The target is the arsenic resistance operon repressor from Youngiibacter, possibly a single domain of it.

Target sequence: MIRIYEPDICVSMACGMEREKELKELAGFVRELRKEGVDIQRYNYTLHRERFLEEPLIKGFDFEAPASQPVTVADGKVVISGRYPDINELRKLVDKSE

Starting nanobody (VHH) sequence: EVQLVESGGGLVRAGGSLRLSCAASLRTPTLIIYPMGWFRQDPGKEREFVAAIKWITGRTSYPDSVKGRFTISKDNARNAVYLQMNNLKPEDTAVYYCAVLAVNLVDEVYRHYWGQGTQVTVSS

Here is the predicted structure of the unmutated complex.
Amino acid sequence: MIRIYEPDICVSMACGMEREKELKELAGFVRELRKEGVDIQRYNYTLHRERFLEEPLIKGFDFEAPASQPVTVADGKVVISGRYPDINELRKLVDKSE
Amino acid sequence: EVQLVESGGGLVRAGGSLRLSCAASLRTPTLIIYPMGWFRQDPGKEREFVAAIKWITGRTSYPDSVKGRFTISKDNARNAVYLQMNNLKPEDTAVYYCAVLAVNLVDEVYRHYWGQGTQVTVSS
């Protein structure tokens, strides 16, 4: 089980443009893993507030400030914080949990 | 997937005011608007951030160059934002672009959508 807890989107909008291609590639890979039967989800702080409230592992992190960073939880542990996982890291997390 | 319709540009003397409007039309029900706002572009320069408002929270952001003179607001019923520009200066002359960041809940992809631009000219 993999959960990616993502911060609010930058209000300036400019910071989102630089990462748009990278996050699009991540979204595509997450969809592919889901099709393979992997239990993986992405949660956005603004869109999925209840998912953030129900996960105690992330309560110490800030998701609202402009410099906030995502947190990845796998199998009951915080495995990556301060940045998004890359595709290779996600594959390793899937392989280790199997 | 998003259409943006801009209005309100024009010619104004220094010290004057203009109000820009931008309405968003969402073509599918799975689209959620995130921040919406304004950028401007001088000839030969890169696009400059001017103002944005987060749709759900109402939080606003401005660069120092316009802070105190420009105000962004929203109308939820119309999916629209407004930019009130006061105490305009010649250096505010630019093409102003409405922009929105939206996510489609089906594919979870965030995309920027841009208007056609409206000219603002501030004369001495």
């Amino acid at each position: 089980m993999i959960r990616i807890y993502e911060p609010d989107i930058c209000v300036s909008m400019a910071c989102g443009m630089e990462r748009e291609k990278e996050l699009k590639e991540l979204a595509g890979f997450v969809r592919e893993l889901r099709k393979e039967g992997v239990d993986i989800q992405r949660y956005n702080y603004t869109l999925h507030r209840e998912r953030f409230l129900e996960e105690p592992l992330i309560k110490g992190f800030d998701f609202e400030a402009p410099a906030s960073q995502p947190v990845t939880v796998a199998d009951g542990k915080v495995v990556i914080s301060g940045r998004y996982p890359d595709i290779n890291e996600l594959r390793k997390l899937v392989d280790k949990s199997e | 997937e998003v259409q943006l319709v801009e209005s309100g540009g024009g010619l104004v003397r220094a010290g004057g005011s203009l109000r820009l409007s931008c309405a968003a039309s969402l073509r599918t029900p799975t689209l959620i608007i995130y921040p919406m706002g304004w950028f401007r572009q001088d000839p030969g320069k890169e696009r400059e951030f001017v103002a944005a408002i987060k749709w759900i929270t109402g939080r606003t952001s401005y660069p120092d160059s316009v802070k105190g003179r420009f105000t962004i607001s929203k109308d939820n019923a119309r999916n629209a934002v407004y930019l009130q520009m006061n105490n305009l200066k010649p250096e505010d002359t630019a093409v102003y672009y409405c922009a929105v960041l939206a996510v489609n809940l089906v594919d979870e992809v965030y995309r920027h959508y841009w208007g056609q631009g409206t000219q603002v000219t501030v004369s001495s």

Every structure and binding effect described here comes from computational prediction, not from measurement.

Step 1. Could you say whether, after R59Q/L101T/Y110D, the binder attaches to the target better than before?

Prediction: No, it attaches less well. The mutations remove a positive charge from the binder's CDR2 loop and make two hydrophobic positions in CDR3 smaller and more polar. Neither this variant nor the starting design can be placed reliably on the target, so contacts cannot explain the loss. The starting design remains the best design so far.

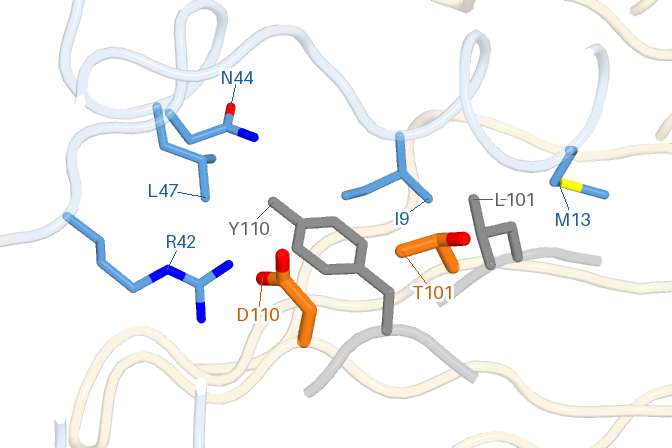
Y110D and L101T with target I9, M13, R42, N44 and L47, showing old side chains in gray, new ones in orange and target residues in blue. Only one of the repeated predictions is pictured each time, with dashes for its possible hydrogen bonds; the discussion ignores those that don't recur across predictions.

Step 2. Does the V109I variant bind less or more avidly than the best design so far?

Prediction: Less avidly. Isoleucine adds a carbon to a branched, hydrophobic side chain in CDR3. The binder's position on the target is still uncertain, leaving the cost of so modest a change unexplained. The mutation is dropped.

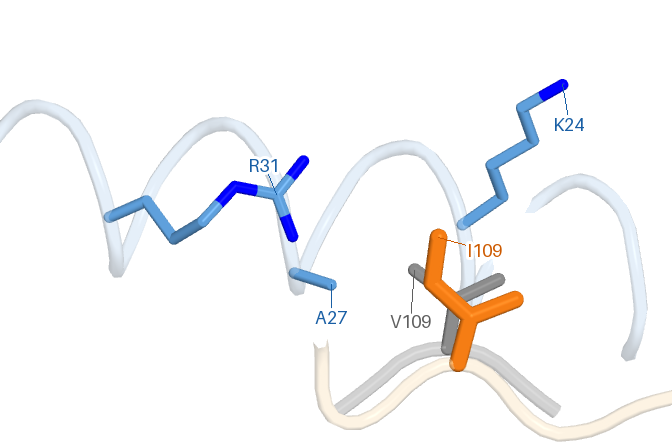
V109I with target K24, A27 and R31.

Step 3. If G37N were adopted, would it be worth keeping for binding purposes?

Prediction: Not especially; binding barely changes. Where CDR1 had a glycine with no side chain, asparagine now rests against I9 in a target loop. The complex becomes clear enough to read, but that brings no predicted gain, and G37 stays.

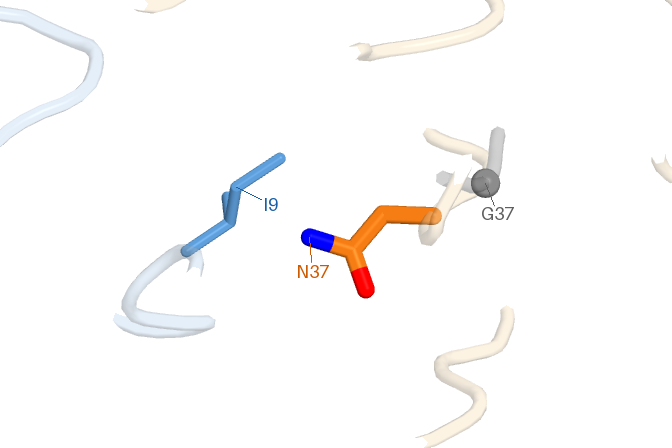
G37N beside target I9, with the old binder laid onto the new pose.

Step 4. Would Y34R disrupt binding to the target?

Prediction: Yes, binding is weakened. An aromatic ring in CDR1 gives way to a flexible, positively charged chain. Either the lost ring or the added charge could be responsible, and there is no dependable model of the complex to decide between them. Y34 stays.

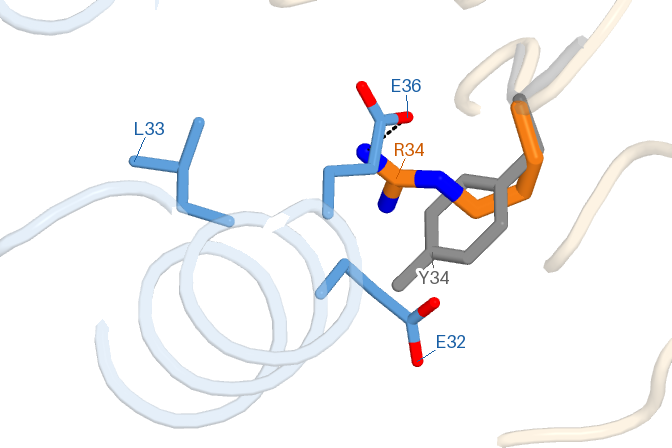
Y34R with target E32, L33 and E36, the old binder overlaid on the new pose.

Step 5. After L101W, does the binder attach better than before?

Prediction: No, about as before. The binder goes from an uncertain placement to one in which this CDR3 tryptophan lies against target I9 and reaches the helical residues G16 and E20. There seems to be room for a large ring, but no clear reward for it, so leucine is retained.

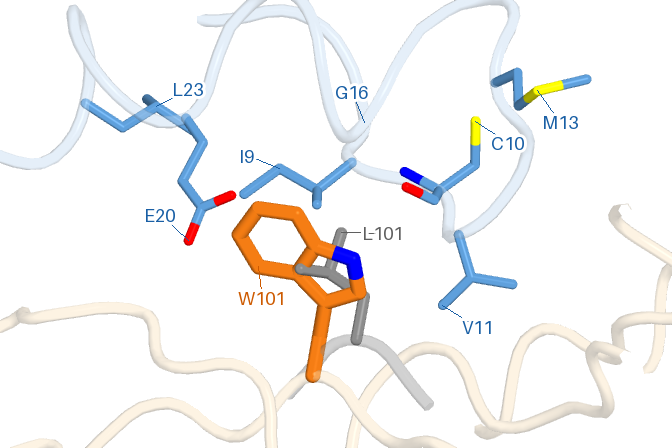
L101W among target residues including I9, M13, G16, E20 and L23.

Step 6. May I ask whether the L101Y variant binds less or more avidly than the best design so far?

Prediction: About equally avidly. Unlike tryptophan, tyrosine yields no trustworthy arrangement of the two proteins. Added aromatic bulk at position 101 appears insufficient by itself, and we continue from the starting sequence.

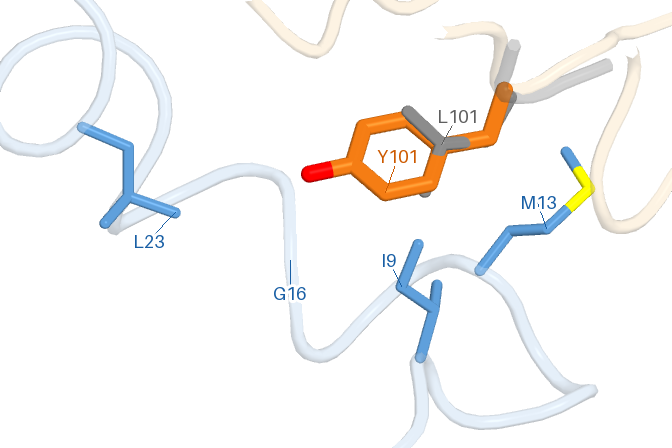
L101Y with target I9, M13, G16 and L23.

Step 7. Would A52D/L101I/Y110K be worth keeping for the sake of binding?

Prediction: No, binding declines with it. Charged side chains replace a small CDR2 alanine and a CDR3 tyrosine, while the branch in side chain 101 moves closer to the backbone. Charges are costly to bury without a partner, but with the interface unresolved that is only a possible cause. None of these mutations is kept.

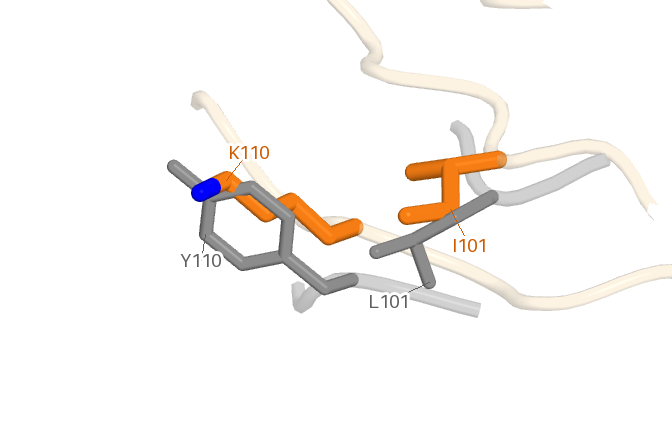
Y110K and L101I, with the old binder laid onto the new pose and no target residue near enough to draw.

Step 8. Would Y34T/A52F/A99Y disrupt binding?

Prediction: Yes, binding suffers. CDR1 loses an aromatic ring, while CDR2 and CDR3 each gain one in place of alanine. The binder again finds no convincing position, so we cannot separate the missing ring from possible crowding by the new ones. The set is discarded.

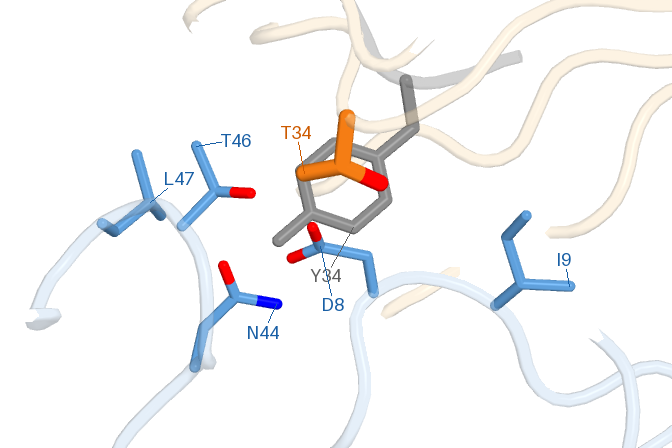
Y34T with target D8, I9, N44, T46 and L47.

Step 9. Could you say whether G37S/R59S/E108D makes the binder attach better?

Prediction: No, it attaches less well. Serine replaces both a CDR1 glycine and a long, charged CDR2 arginine, and the acid at CDR3 position 108 keeps its charge but loses reach. No reliable contacts are available to account for the result, and the starting design stands.

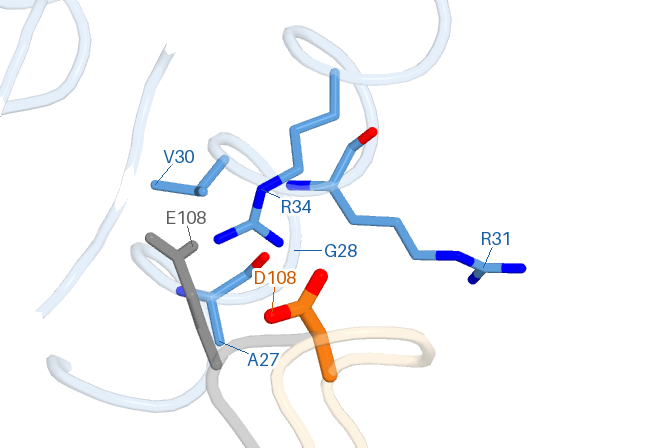
E108D with target A27, G28, V30, R31 and R34, the old binder overlaid on the new pose.

Step 10. Does Y34Q/D107E/Y110L bind less or more avidly than the best design so far?

Prediction: Less avidly. Two tyrosines are replaced and a CDR3 acid is lengthened, with the binding geometry still undetermined. Every variant so far lacking binder Y34 or Y110 has fared worse, which suggests that these rings matter, although only Y34 has been changed alone. This set is also left behind.

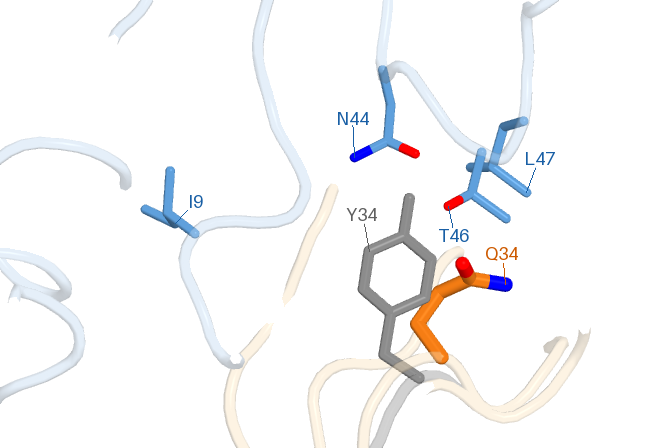
Y34Q with target I9, N44, T46 and L47.

Step 11. If P35A/V109I/H112F were adopted, would it be worth keeping?

Prediction: Yes, binding improves greatly, and this becomes the best design so far. The previously unplaced binder now has a defined interface. In CDR3, F112 lies against target G16 and makes a backbone hydrogen bond with target E20, while I109 leans on target K24. In CDR1, A35 just grazes target V11.

A glycine leaves a helix surface open, so target G16 plausibly suits a flat, nonpolar ring better than a polar histidine. Removing proline may also let CDR1 adjust its backbone. Still, the credit belongs to the set. V109I alone was unfavorable, which implies that at least one of its companions is needed without telling us which.

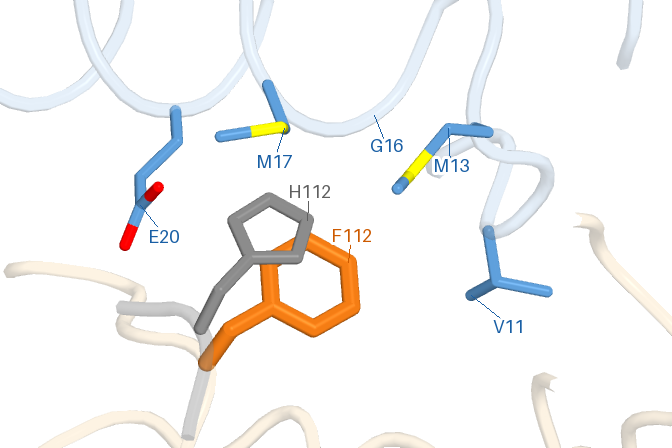
H112F with target V11, M13, G16, M17 and E20.

Step 12. Would V106A disrupt binding to the target?

Prediction: No, binding looks undisturbed. Neither valine nor alanine at this CDR3 position keeps up a contact with the target, which probably explains why trimming the side chain matters so little. V106 stays.

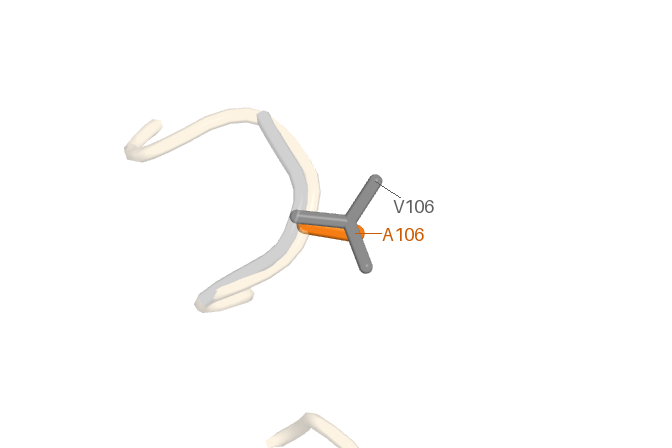
V106A, with no target residue close enough to be drawn.

Step 13. After D107S, does the binder attach better than before?

Prediction: Yes, it attaches better, and D107S joins the best design so far. The CDR3 aspartate only brushed A27 and R31 on a target helix, and serine brushes A27 alone. That hardly explains the gain, especially since an acid near arginine would usually be welcome.

The larger changes lie elsewhere. Binder E108 now packs against target R42, and binder F112 against target M17. Meanwhile, binder I56 and Y110 lose their packing with target L47, and binder I109 leaves target K24, which now has the like charge of binder R111 nearby. Serine may let the loop settle into a better overall fit despite these costs.

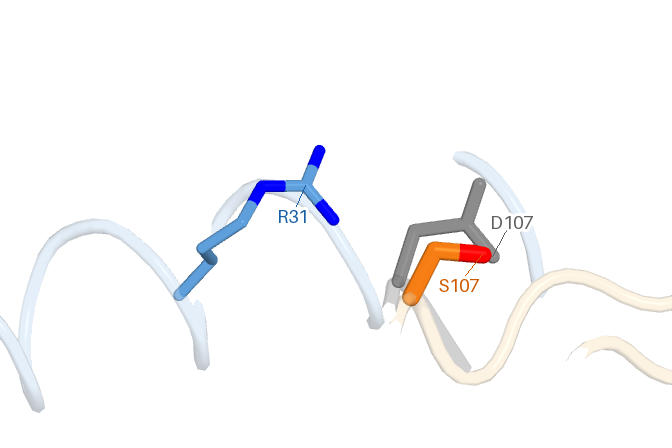
D107S with target R31.

Step 14. May I ask whether the L101G variant binds less or more avidly than the best design so far?

Prediction: Far less avidly. Leucine was packed against target I9, and with glycine the binder no longer has a credible placement at all. Removing the side chain probably leaves a hydrophobic gap and may loosen CDR3. The earlier tolerance of tryptophan and tyrosine fits a need for bulk here, though those were tried in the starting design. L101 is retained.

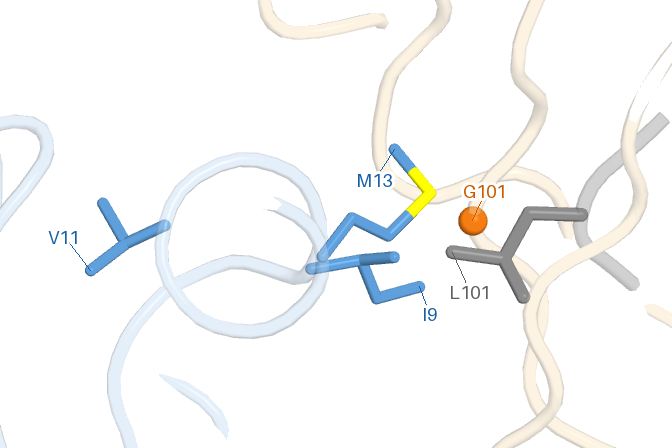
L101G with target I9, V11 and M13.

Step 15. Would I32F be worth adopting for binding purposes?

Prediction: Not especially; binding barely changes. The CDR1 isoleucine only skimmed target L47, whereas phenylalanine packs against it, and binder I56 regains its contact with the same leucine. As in step 13, packing around target L47 seems to count for little. The mutation is not carried forward.

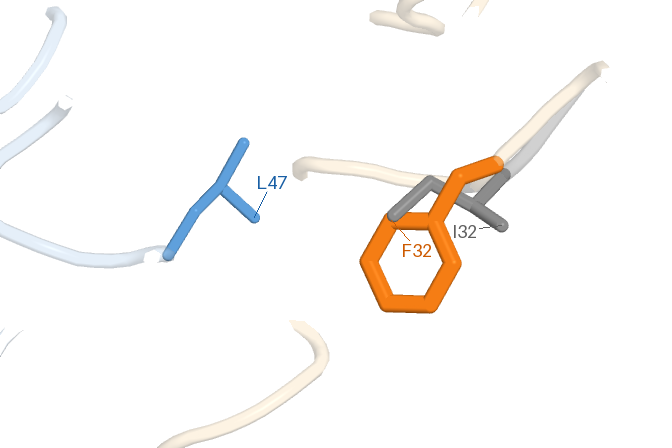
I32F with target L47.

Step 16. Would K54L disrupt binding?

Prediction: Yes, binding is weakened. This CDR2 lysine formed a salt bridge with target D8 and a hydrogen bond to the backbone of target I9. Leucine can make neither and has only glancing contact with target D8 and T46. Binder R59 picks up a salt bridge to target D8, but apparently cannot make up for the lost amino group. K54 stays.

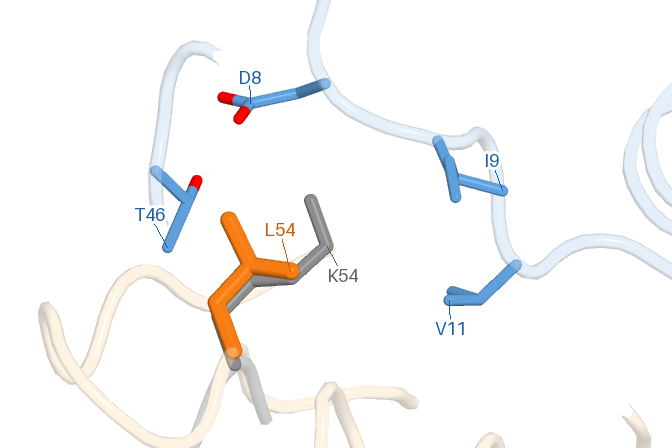
K54L with target D8, I9, V11 and T46.

Step 17. Could you say whether the binder attaches better after T57S?

Prediction: No, about as before. Removing a methyl group from this CDR2 residue ends its faint contact with target T46. That contact presumably contributes little, and the best design so far keeps its threonine.

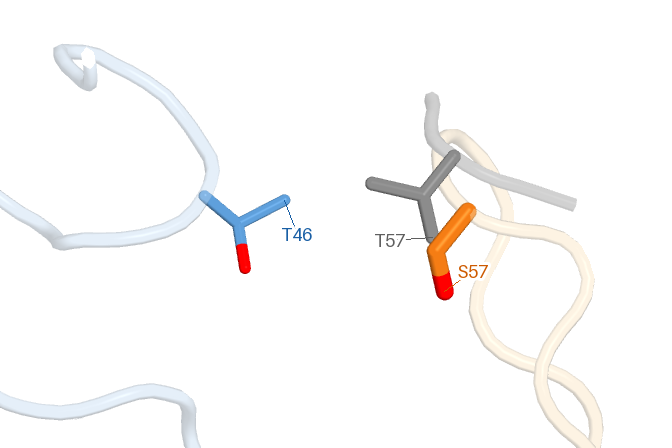
T57S with target T46.

Step 18. Does T28S/I32R/S107T bind less or more avidly than the best design so far?

Prediction: About equally avidly. In CDR1, position 28 has no lasting target contact either way, and arginine at 32 gives up a light touch on target L47. In CDR3, threonine at 107 grazes target R31 as well as A27. All three positions appear peripheral, and the set is not adopted.

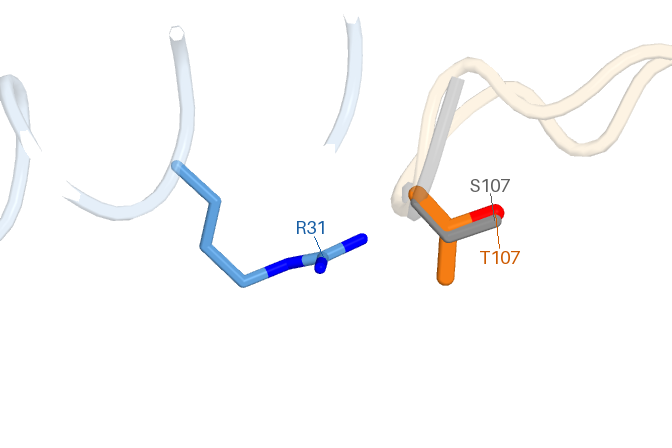
S107T with target R31.

The best design overall is the one from step 13, carrying P35A/D107S/V109I/H112F. It is predicted to bind far better than the starting design, with moderate confidence in the modelled interface.

Final sequence: EVQLVESGGGLVRAGGSLRLSCAASLRTPTLIIYAMGWFRQDPGKEREFVAAIKWITGRTSYPDSVKGRFTISKDNARNAVYLQMNNLKPEDTAVYYCAVLAVNLVSEIYRFYWGQGTQVTVSS

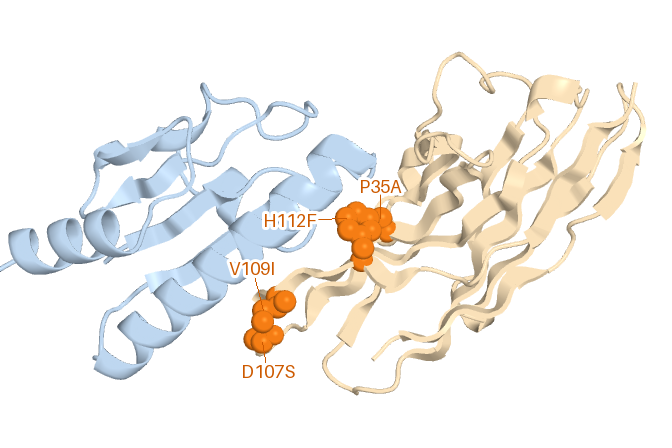
The whole final complex, with the target in pale blue, the binder in pale orange and the side chains that differ from the start as orange spheres.

What, then, does this target want from a binder? The predictions favor surrounding the target loop at D8 and I9 with both polar and hydrophobic partners. Binder K54 supplies a positive charge and a hydrogen bond donor, and L101 supplies nonpolar bulk against target I9. Single mutations support both choices. Binder tyrosines Y34 and Y110 also pack against target I9 and hydrogen-bond to target N44, with Y34 bonding to target D8 as well.

Along target V11 to M17, the models favor close packing. Binder F112 lays a nonpolar ring over target G16 and M17, although its predicted benefit is seen only together with A35 and I109. The small binder A52 meets target V11, while framework residues F39, R47, F49 and W114 between them cover target V11 to M13. Elsewhere, complementary charges pair binder E108 with target R34 and binder R59 with target E64, and a small neutral serine is preferred to aspartate at binder position 107.

The predictions argue against stripping the side chain from binder position 101, making 54 hydrophobic or putting arginine at 34. Less directly, they discourage replacing Y110. They offer little reward for the changes tried at binder positions 28, 32, 57 and 106, or for extra packing against target L47.